A proline at the start of a helix marks the site studied here, between a loop bearing a phenylalanine and a hydrophobic patch edged by glutamates. The target is a carrier domain-containing protein from Actinomycetes, possibly a single domain of it, and the binder is a nanobody. All structures and binding effects described here are computed, not measured.

Target sequence: MADDSEFRNPMDALVVGSVRTLTGNPGIGLDDNFFDVGGNSIVAIRLARTLSEELGTGRDVRVVFRNPVLRDLSEALGGQAAARAESPGRETS

Starting nanobody: QLQLVESGGGLVQAGGSMRLSCAASRNIEYFRVGWHRQAPGKQRELVAKIVGDRTQYADSVKGRFTISRDNTKNTVYLQMNSLKVEDTAVYYCAARDLMTGEEYWGQGTQVTVSS

Computed backbone of the complex, before any changes:
């Protein structure tokens, strides 16, 4: 059973929530593989559109294909900012 | 049940600055939060939104307005700089639950920019 308390950040919620909506499968969680839980190429295109609209980014379906486990997809979409939190100061000096 | 209360609106001269606040009744970390505005006789339009650390702005306010969030205070802000008479509108805070899609709206706050 998927448990929202395991979400680390709002990107996790966006990815899982979007996939649940597009597939109609409320049991999907972060450790699921998109293509094992009702995902396919058509749904992947729809997911990329949803993510682009919510995040203000270019629509890139390849990020879904490259990162089919939803935890990994979430990290790819938003992890750059979180991974750089250890860097002191701004990147401009 | 999420309650949103806007504050910070009022009268300001063109070229001035103003900050709107949207206080939420509980944690909003897993919500998309946005500011919308509706000028008299016009349709409501999205001004700015924030999901996680990602922000988006309407072209008409880009470079002048900044949306930000303080999750420890359950509050979202809209910093509005270089205000123009065209920015006059009622500004609404809205939040959408990223998991369920449920939307919640504040009551709106009037911003009036005088020349």
């Amino acid at each position: 059973m998927a448990d929202d308390s395991e979400f680390r950040n709002p990107m996790d919620a966006l990815v899982v929530g979007s996939v649940r909506t597009l597939t109609g499968n409320p049991g999907i969680g972060l450790d699921d593989n998109f293509f094992d839980v009702g995902g396919n190429s058509i749904v992947a295109i729809r997911l990329a559109r949803t993510l682009s609209e919510e995040l203000g980014t270019g629509r890139d379906v390849r990020v879904v294909f490259r990162n089919p486990v939803l935890r990994d997809l979430s990290e790819a979409l938003g992890g750059q900012a979180a991974a750089r939190a250890e860097s002191p100061g701004r990147e401009t000096s | 049940q999420l309650q949103l209360v806007e504050s910070g609106g009022g009268l300001v001269q063109a070229g001035g600055s103003m900050r709107l606040s949207c206080a939420a009744s509980r944690n909003i970390e897993y919500f998309r939060v946005g500011w919308h505005r509706q000028a008299p006789g016009k349709q409501r339009e999205l001004v700015a939104k924030i999901v996680g650390d990602r922000t988006q702005y309407a072209d008409s306010v880009k470079g002048r307005f900044t949306i930000s969030r303080d999750n420890t205070k359950n509050t979202v802000y809209l910093q509005m700089n270089s205000l123009k008479v065209e920015d006059t509108a009622v500004y609404y805070c809205a939040a959408r639950d990223l998991m369920t899609g449920e939307e919640y709206w504040g009551q709106g706050t009037q911003v009036t920019v005088s020349s």

Residues are numbered sequentially along each chain, without an antibody scheme. Each mutant is made from, and compared with, the best design so far, called the parent.

L98Y replaces a CDR3 leucine that rests against target Pro10, Ala13 and Leu14. In this mutant, predicted recognition of the target is poorer than in the parent. No reliable binding mode emerges, but the aromatic ring may be too large for the space beside the helix.

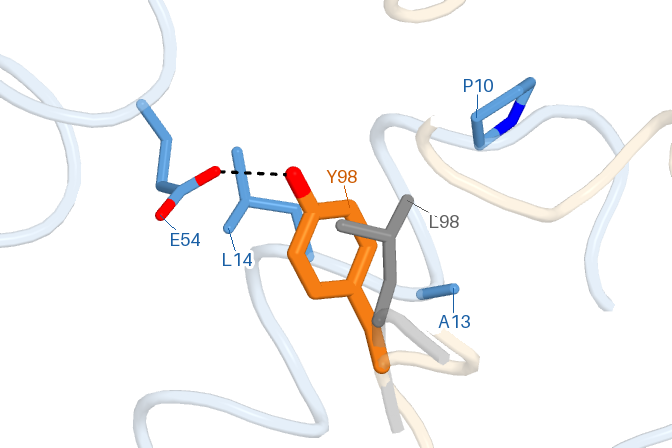
L98Y with target Pro10, Ala13, Leu14 and Glu54, showing the old side chain in gray, the new one in orange and target residues in blue. The close-ups each come from a single predicted structure, whose polar contacts are dashed; the text counts only contacts that most of the models share.

Y30N changes the CDR1 tyrosine that hydrogen-bonds to the backbone of target Phe7 and lies across Phe7, Asn9, Pro10 and Ala13. The mutant is expected to fall short of the parent in binding. Its placement is uncertain, though asparagine is probably too short to span both loop and helix.

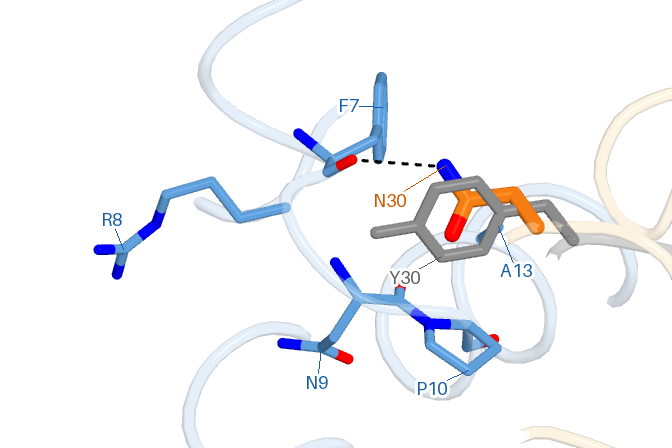
Y30N with target Phe7, Arg8, Asn9, Pro10 and Ala13.

L98D puts a carboxylate where leucine meets target Pro10, Ala13 and Leu14. The prediction is a large regression from the parent. The complex cannot be modelled with confidence, and the cost of burying a charge against nonpolar side chains is a likely cause.

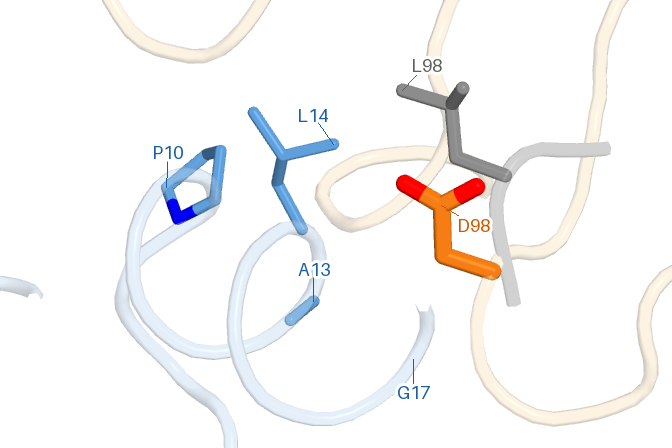
L98D with target Pro10, Ala13, Leu14 and Gly17.

Q56V alters a CDR2 glutamine that hydrogen-bonds to the backbone of target Glu53 and Glu54 and touches Gly56. Predicted binding goes up, and this mutant becomes the parent. Valine only grazes the target from Glu53 to Gly56, and binder Tyr30 loses its contact with target Ala13, so the contacts do not explain the gain.

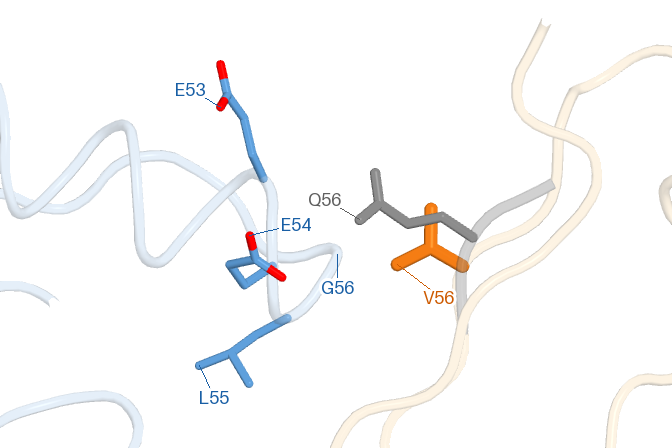
Q56V with target Glu53, Glu54, Leu55 and Gly56.

L98W places an indole at the leucine's contact with target Pro10, Ala13 and Leu14. This binder is computed to bind far more weakly than the parent. It has no dependable modelled position, and, as with tyrosine, excess bulk is a plausible reason.

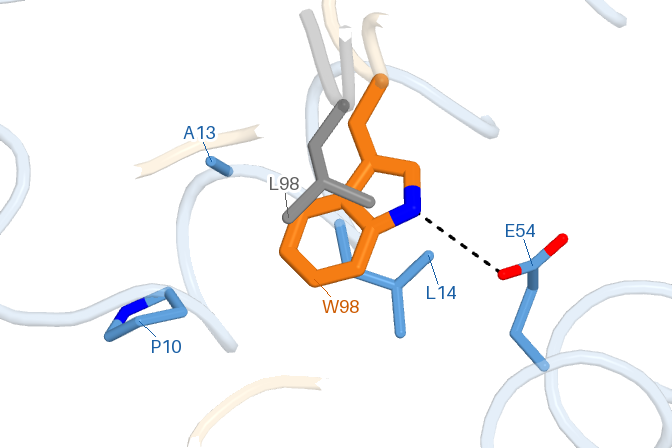
L98W with target Pro10, Ala13, Leu14 and Glu54.

L98I exchanges the same leucine, on target Pro10, Ala13 and Leu14, for its isomer. Modelled recognition is far poorer than in the parent, and no clear arrangement of the complex results. Since size and hydrophobicity hardly change, the position of the side-chain branch probably matters.

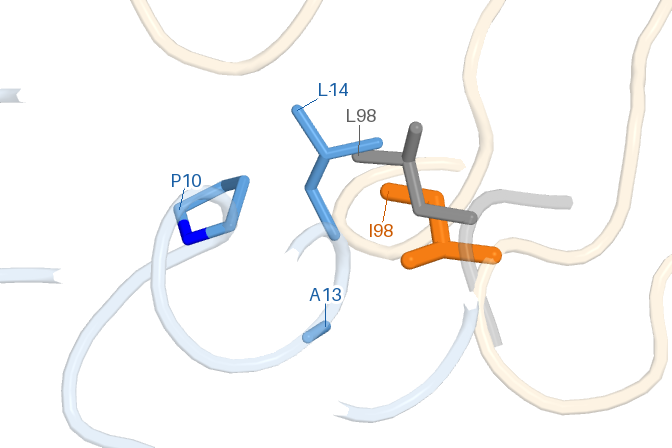
L98I with target Pro10, Ala13 and Leu14.

K49N replaces a CDR2 lysine that hydrogen-bonds to the backbone of target Glu53 and forms a salt bridge with Glu54. Given this mutation, binding is expected to fall below the parent's. Asparagine makes no lasting contact, presumably because it cannot reach the glutamates, and binder Met99 loses a contact with target Val16.

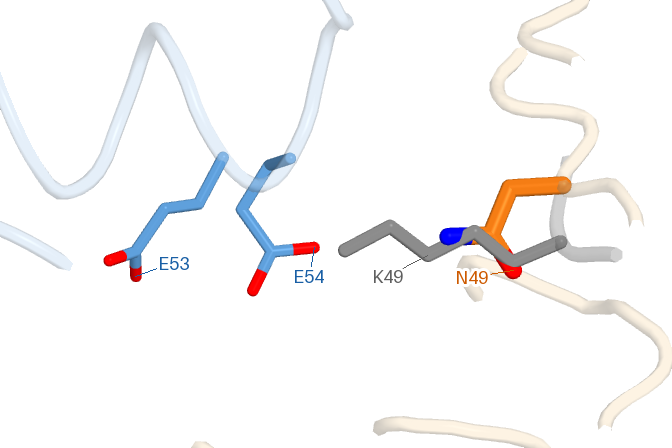
K49N with target Glu53 and Glu54.

L98T substitutes a small, polar residue for the leucine covering target Pro10, Ala13 and Leu14. The computed result is a large step back from the parent. The binding geometry is unresolved, but threonine branches at the β-carbon like isoleucine and offers less nonpolar surface, both likely drawbacks.

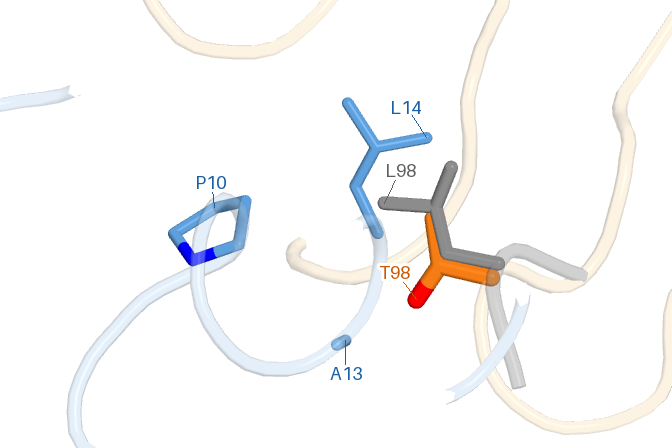
L98T, laid onto the parent's pose, with target Pro10, Ala13 and Leu14.

T55D adds a negative charge at a CDR2 position where threonine has no persistent target contact. Predicted binding goes down. Aspartate has no such contact either. Binder Tyr30 and Val51 gain contacts with target Phe7 and Leu55, respectively, while binder Lys49 loses its salt bridge to target Glu54. Extra negative charge near this acidic edge may be unfavorable.

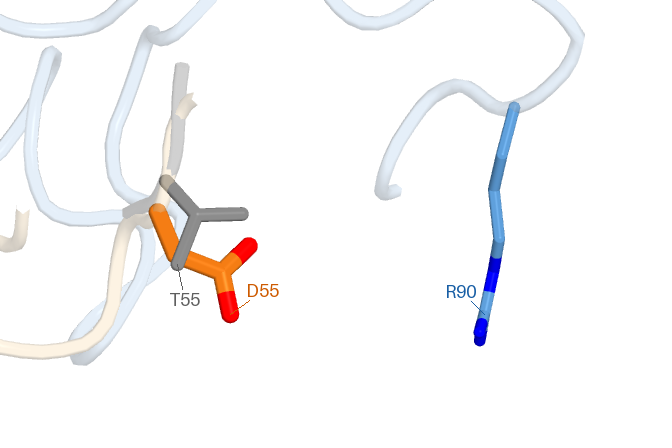
T55D with target Arg90.

D53M changes a CDR2 aspartate that also lacks a stable contact with the target. The mutant is predicted to bind much more weakly than the parent and cannot be placed reliably. Contacts offer no explanation, although the aspartate may help shape the CDR2 turn.

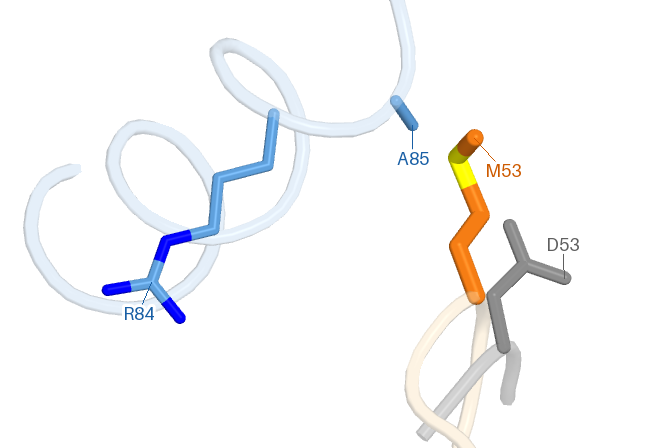
D53M with target Arg84 and Ala85.

R54Y replaces the CDR2 arginine that leans on target Leu55 and hydrogen-bonds to the backbone of Leu77. Predicted recognition is about equal to that of the parent, which is retained. Tyrosine contacts target Met11, Leu55 and Ala81, so broader nonpolar packing may offset the lost hydrogen bond.

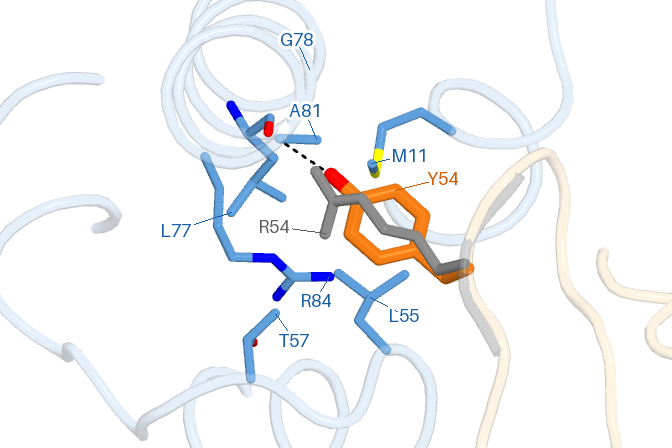
R54Y with target Met11, Leu55, Leu77 and Ala81.

K49H substitutes an imidazole for the lysine side chain that engages the backbone of target Glu53 and the charge of Glu54. This mutant is expected to surpass the parent in binding and is carried forward. Histidine lies against target Glu54 and hydrogen-bonds to its backbone. Binder Tyr30 gains a hydrogen bond to the backbone of target Asn9 and regains Ala13, while binder Val51 meets target Leu55. A compact ring that both packs and bonds may seat the whole interface better.

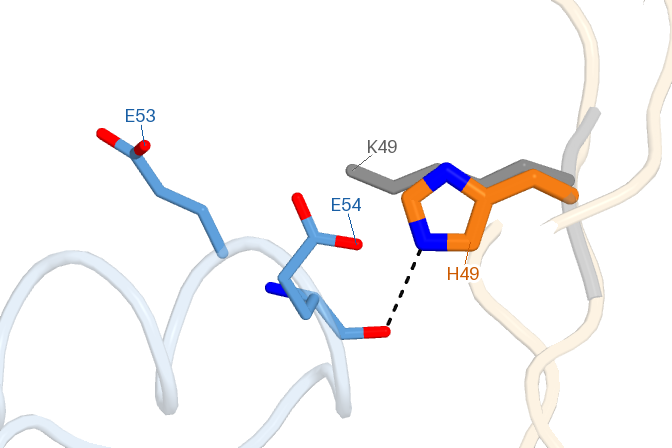
K49H with target Glu53 and Glu54.

M99L changes the CDR3 methionine lying against target Phe7, Ala13 and Arg20. The prediction is an improvement on the parent, and the mutation is kept. Leucine contacts target Phe7, Val16 and Arg20, and binder Tyr30 gains packing against target Phe7. Being less flexible than methionine, leucine may fill this space at a lower entropic cost.

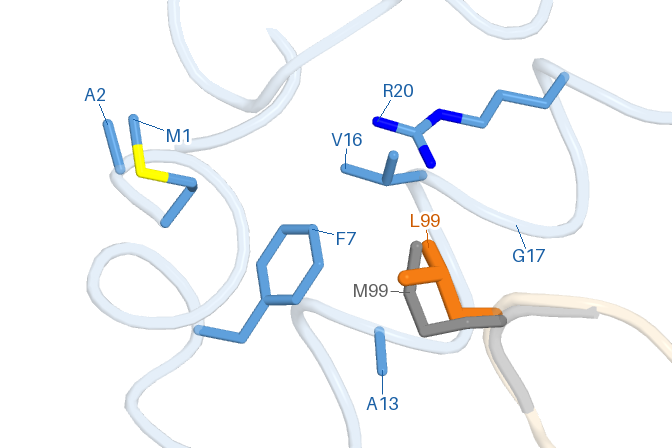
M99L with target Phe7, Ala13, Val16, Gly17 and Arg20.

H49Q replaces the histidine that touches target Glu54 and bonds to its backbone. Here computed binding is down. Glutamine hydrogen-bonds to the backbone of target Glu53 and Glu54 but lacks the ring's packing, although binder Arg32 now touches target Glu54. Hydrogen bonds alone apparently do not substitute for the fit of histidine.

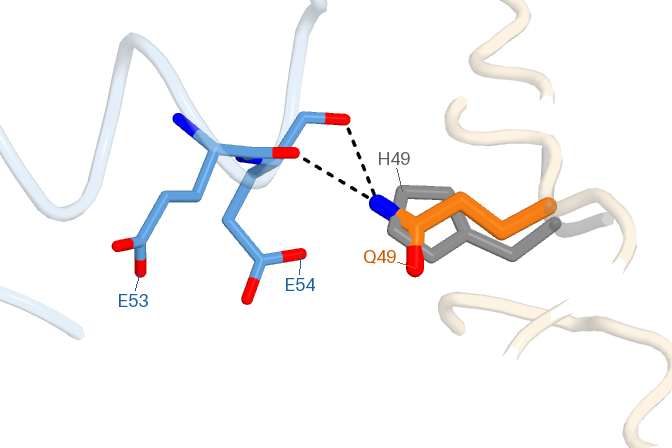
H49Q with target Glu53 and Glu54.

R54S shortens the arginine that now contacts target Leu55 and Ala81 and bonds to the Leu77 backbone. This binder is modelled to bind about as strongly as the parent, so arginine stays. Serine keeps only the contact with target Leu55, and binder Tyr30 loses its packing on target Phe7. As the tyrosine mutant also suggests, the arginine's hydrogen bond seems dispensable.

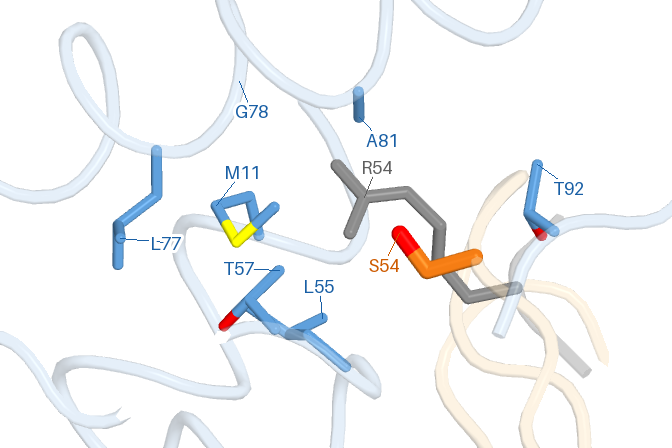
R54S with target Met11, Leu55, Leu77 and Ala81.

E29R reverses the charge of a CDR1 residue that only brushes target Pro10. Predicted recognition roughly matches the parent's, and the mutation is not adopted. Arginine rests on target Pro10 and hydrogen-bonds to the Arg8 backbone, but binder Tyr30 loses its bond to target Asn9 and its contact with Ala13. The gains and losses may cancel.

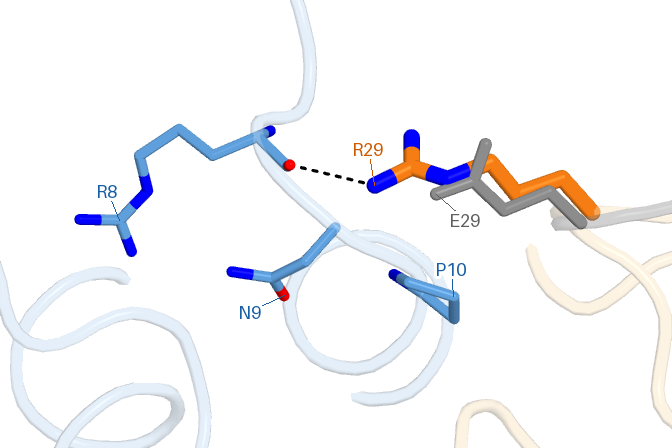
E29R with target Arg8, Asn9 and Pro10.

V51I adds a carbon to the CDR2 valine that touches target Leu55. The mutant is expected to bind about as well as the parent, which remains unchanged. Isoleucine contacts target Glu54 instead, apparently an even trade.

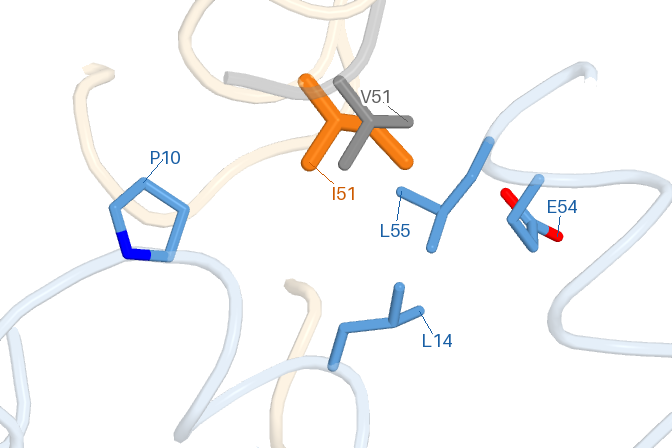
V51I with target Pro10, Leu14, Glu54 and Leu55.

L98I is now made in the parent carrying K49H+Q56V+M99L, where the leucine still covers target Pro10, Ala13 and Leu14. The computed outcome is a large regression. Isoleucine keeps target Ala13 and Leu14 but misses Pro10, and binder Val51 loses target Leu55. This supports the inference that branching close to the backbone fits the patch poorly.

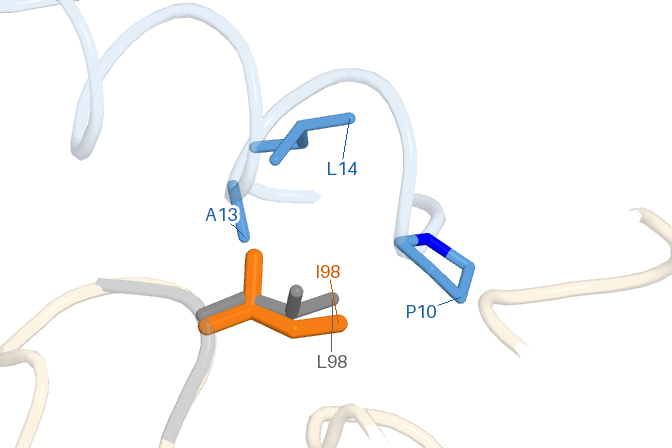
L98I with target Pro10, Ala13 and Leu14.

Y30E replaces the tyrosine that bonds to the backbone of target Phe7 and Asn9 and lies over both, along with Pro10 and Ala13. Predicted binding is sharply down. Glutamate only skims target Phe7 and Arg8, although binder Leu99 gains a contact with target Ala13. Together with Y30N, this suggests that a smaller polar side chain cannot stand in for the ring and its hydroxyl.

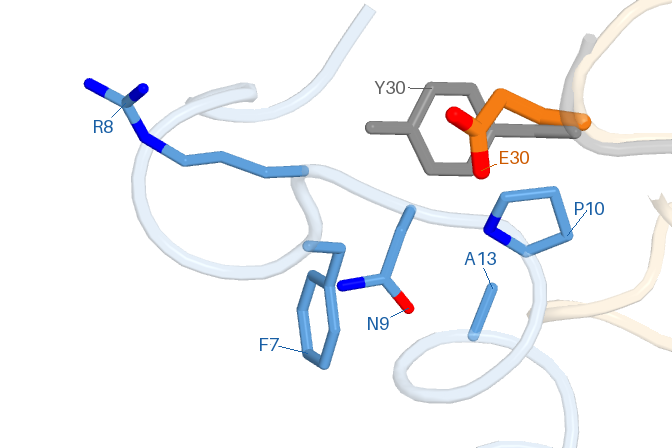
Y30E with target Phe7, Arg8, Asn9, Pro10 and Ala13.

The best design in the series is K49H+Q56V+M99L, which ranks far above the starting nanobody in predicted binding and has a confidently modelled interface.

Final sequence: QLQLVESGGGLVQAGGSMRLSCAASRNIEYFRVGWHRQAPGKQRELVAHIVGDRTVYADSVKGRFTISRDNTKNTVYLQMNSLKVEDTAVYYCAARDLLTGEEYWGQGTQVTVSS

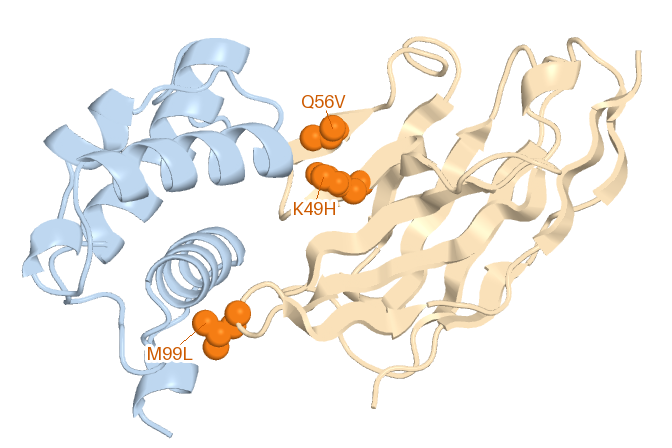
The final complex, with the target in pale blue, the binder in pale orange and the side chains of K49H+Q56V+M99L as orange spheres.

The predictions favor a binder that fits closely against the target helix beginning at Pro10 and the loop before it. At binder position 98 they favor leucine, covering target Pro10, Ala13 and Leu14, over every aromatic, charged or β-branched replacement tried. They also favor tyrosine at binder position 30, which both packs against the loop and bonds to its backbone, and leucine over methionine at 99, against target Phe7, Val16 and Arg20.

Around target Glu54 and Leu55, the preferred binder has histidine at 49 and valine at 56. In the final model, binder Val51 and Val56 both contact target Leu55, and binder Arg32 forms a salt bridge with target Glu54. Binder positions 29, 51 and 54 tolerate the substitutions tried without clear gain. The predictions argue against replacing binder Leu98 or Tyr30, and against D53M and T55D, even though the residues these two replace make no steady contact with the target.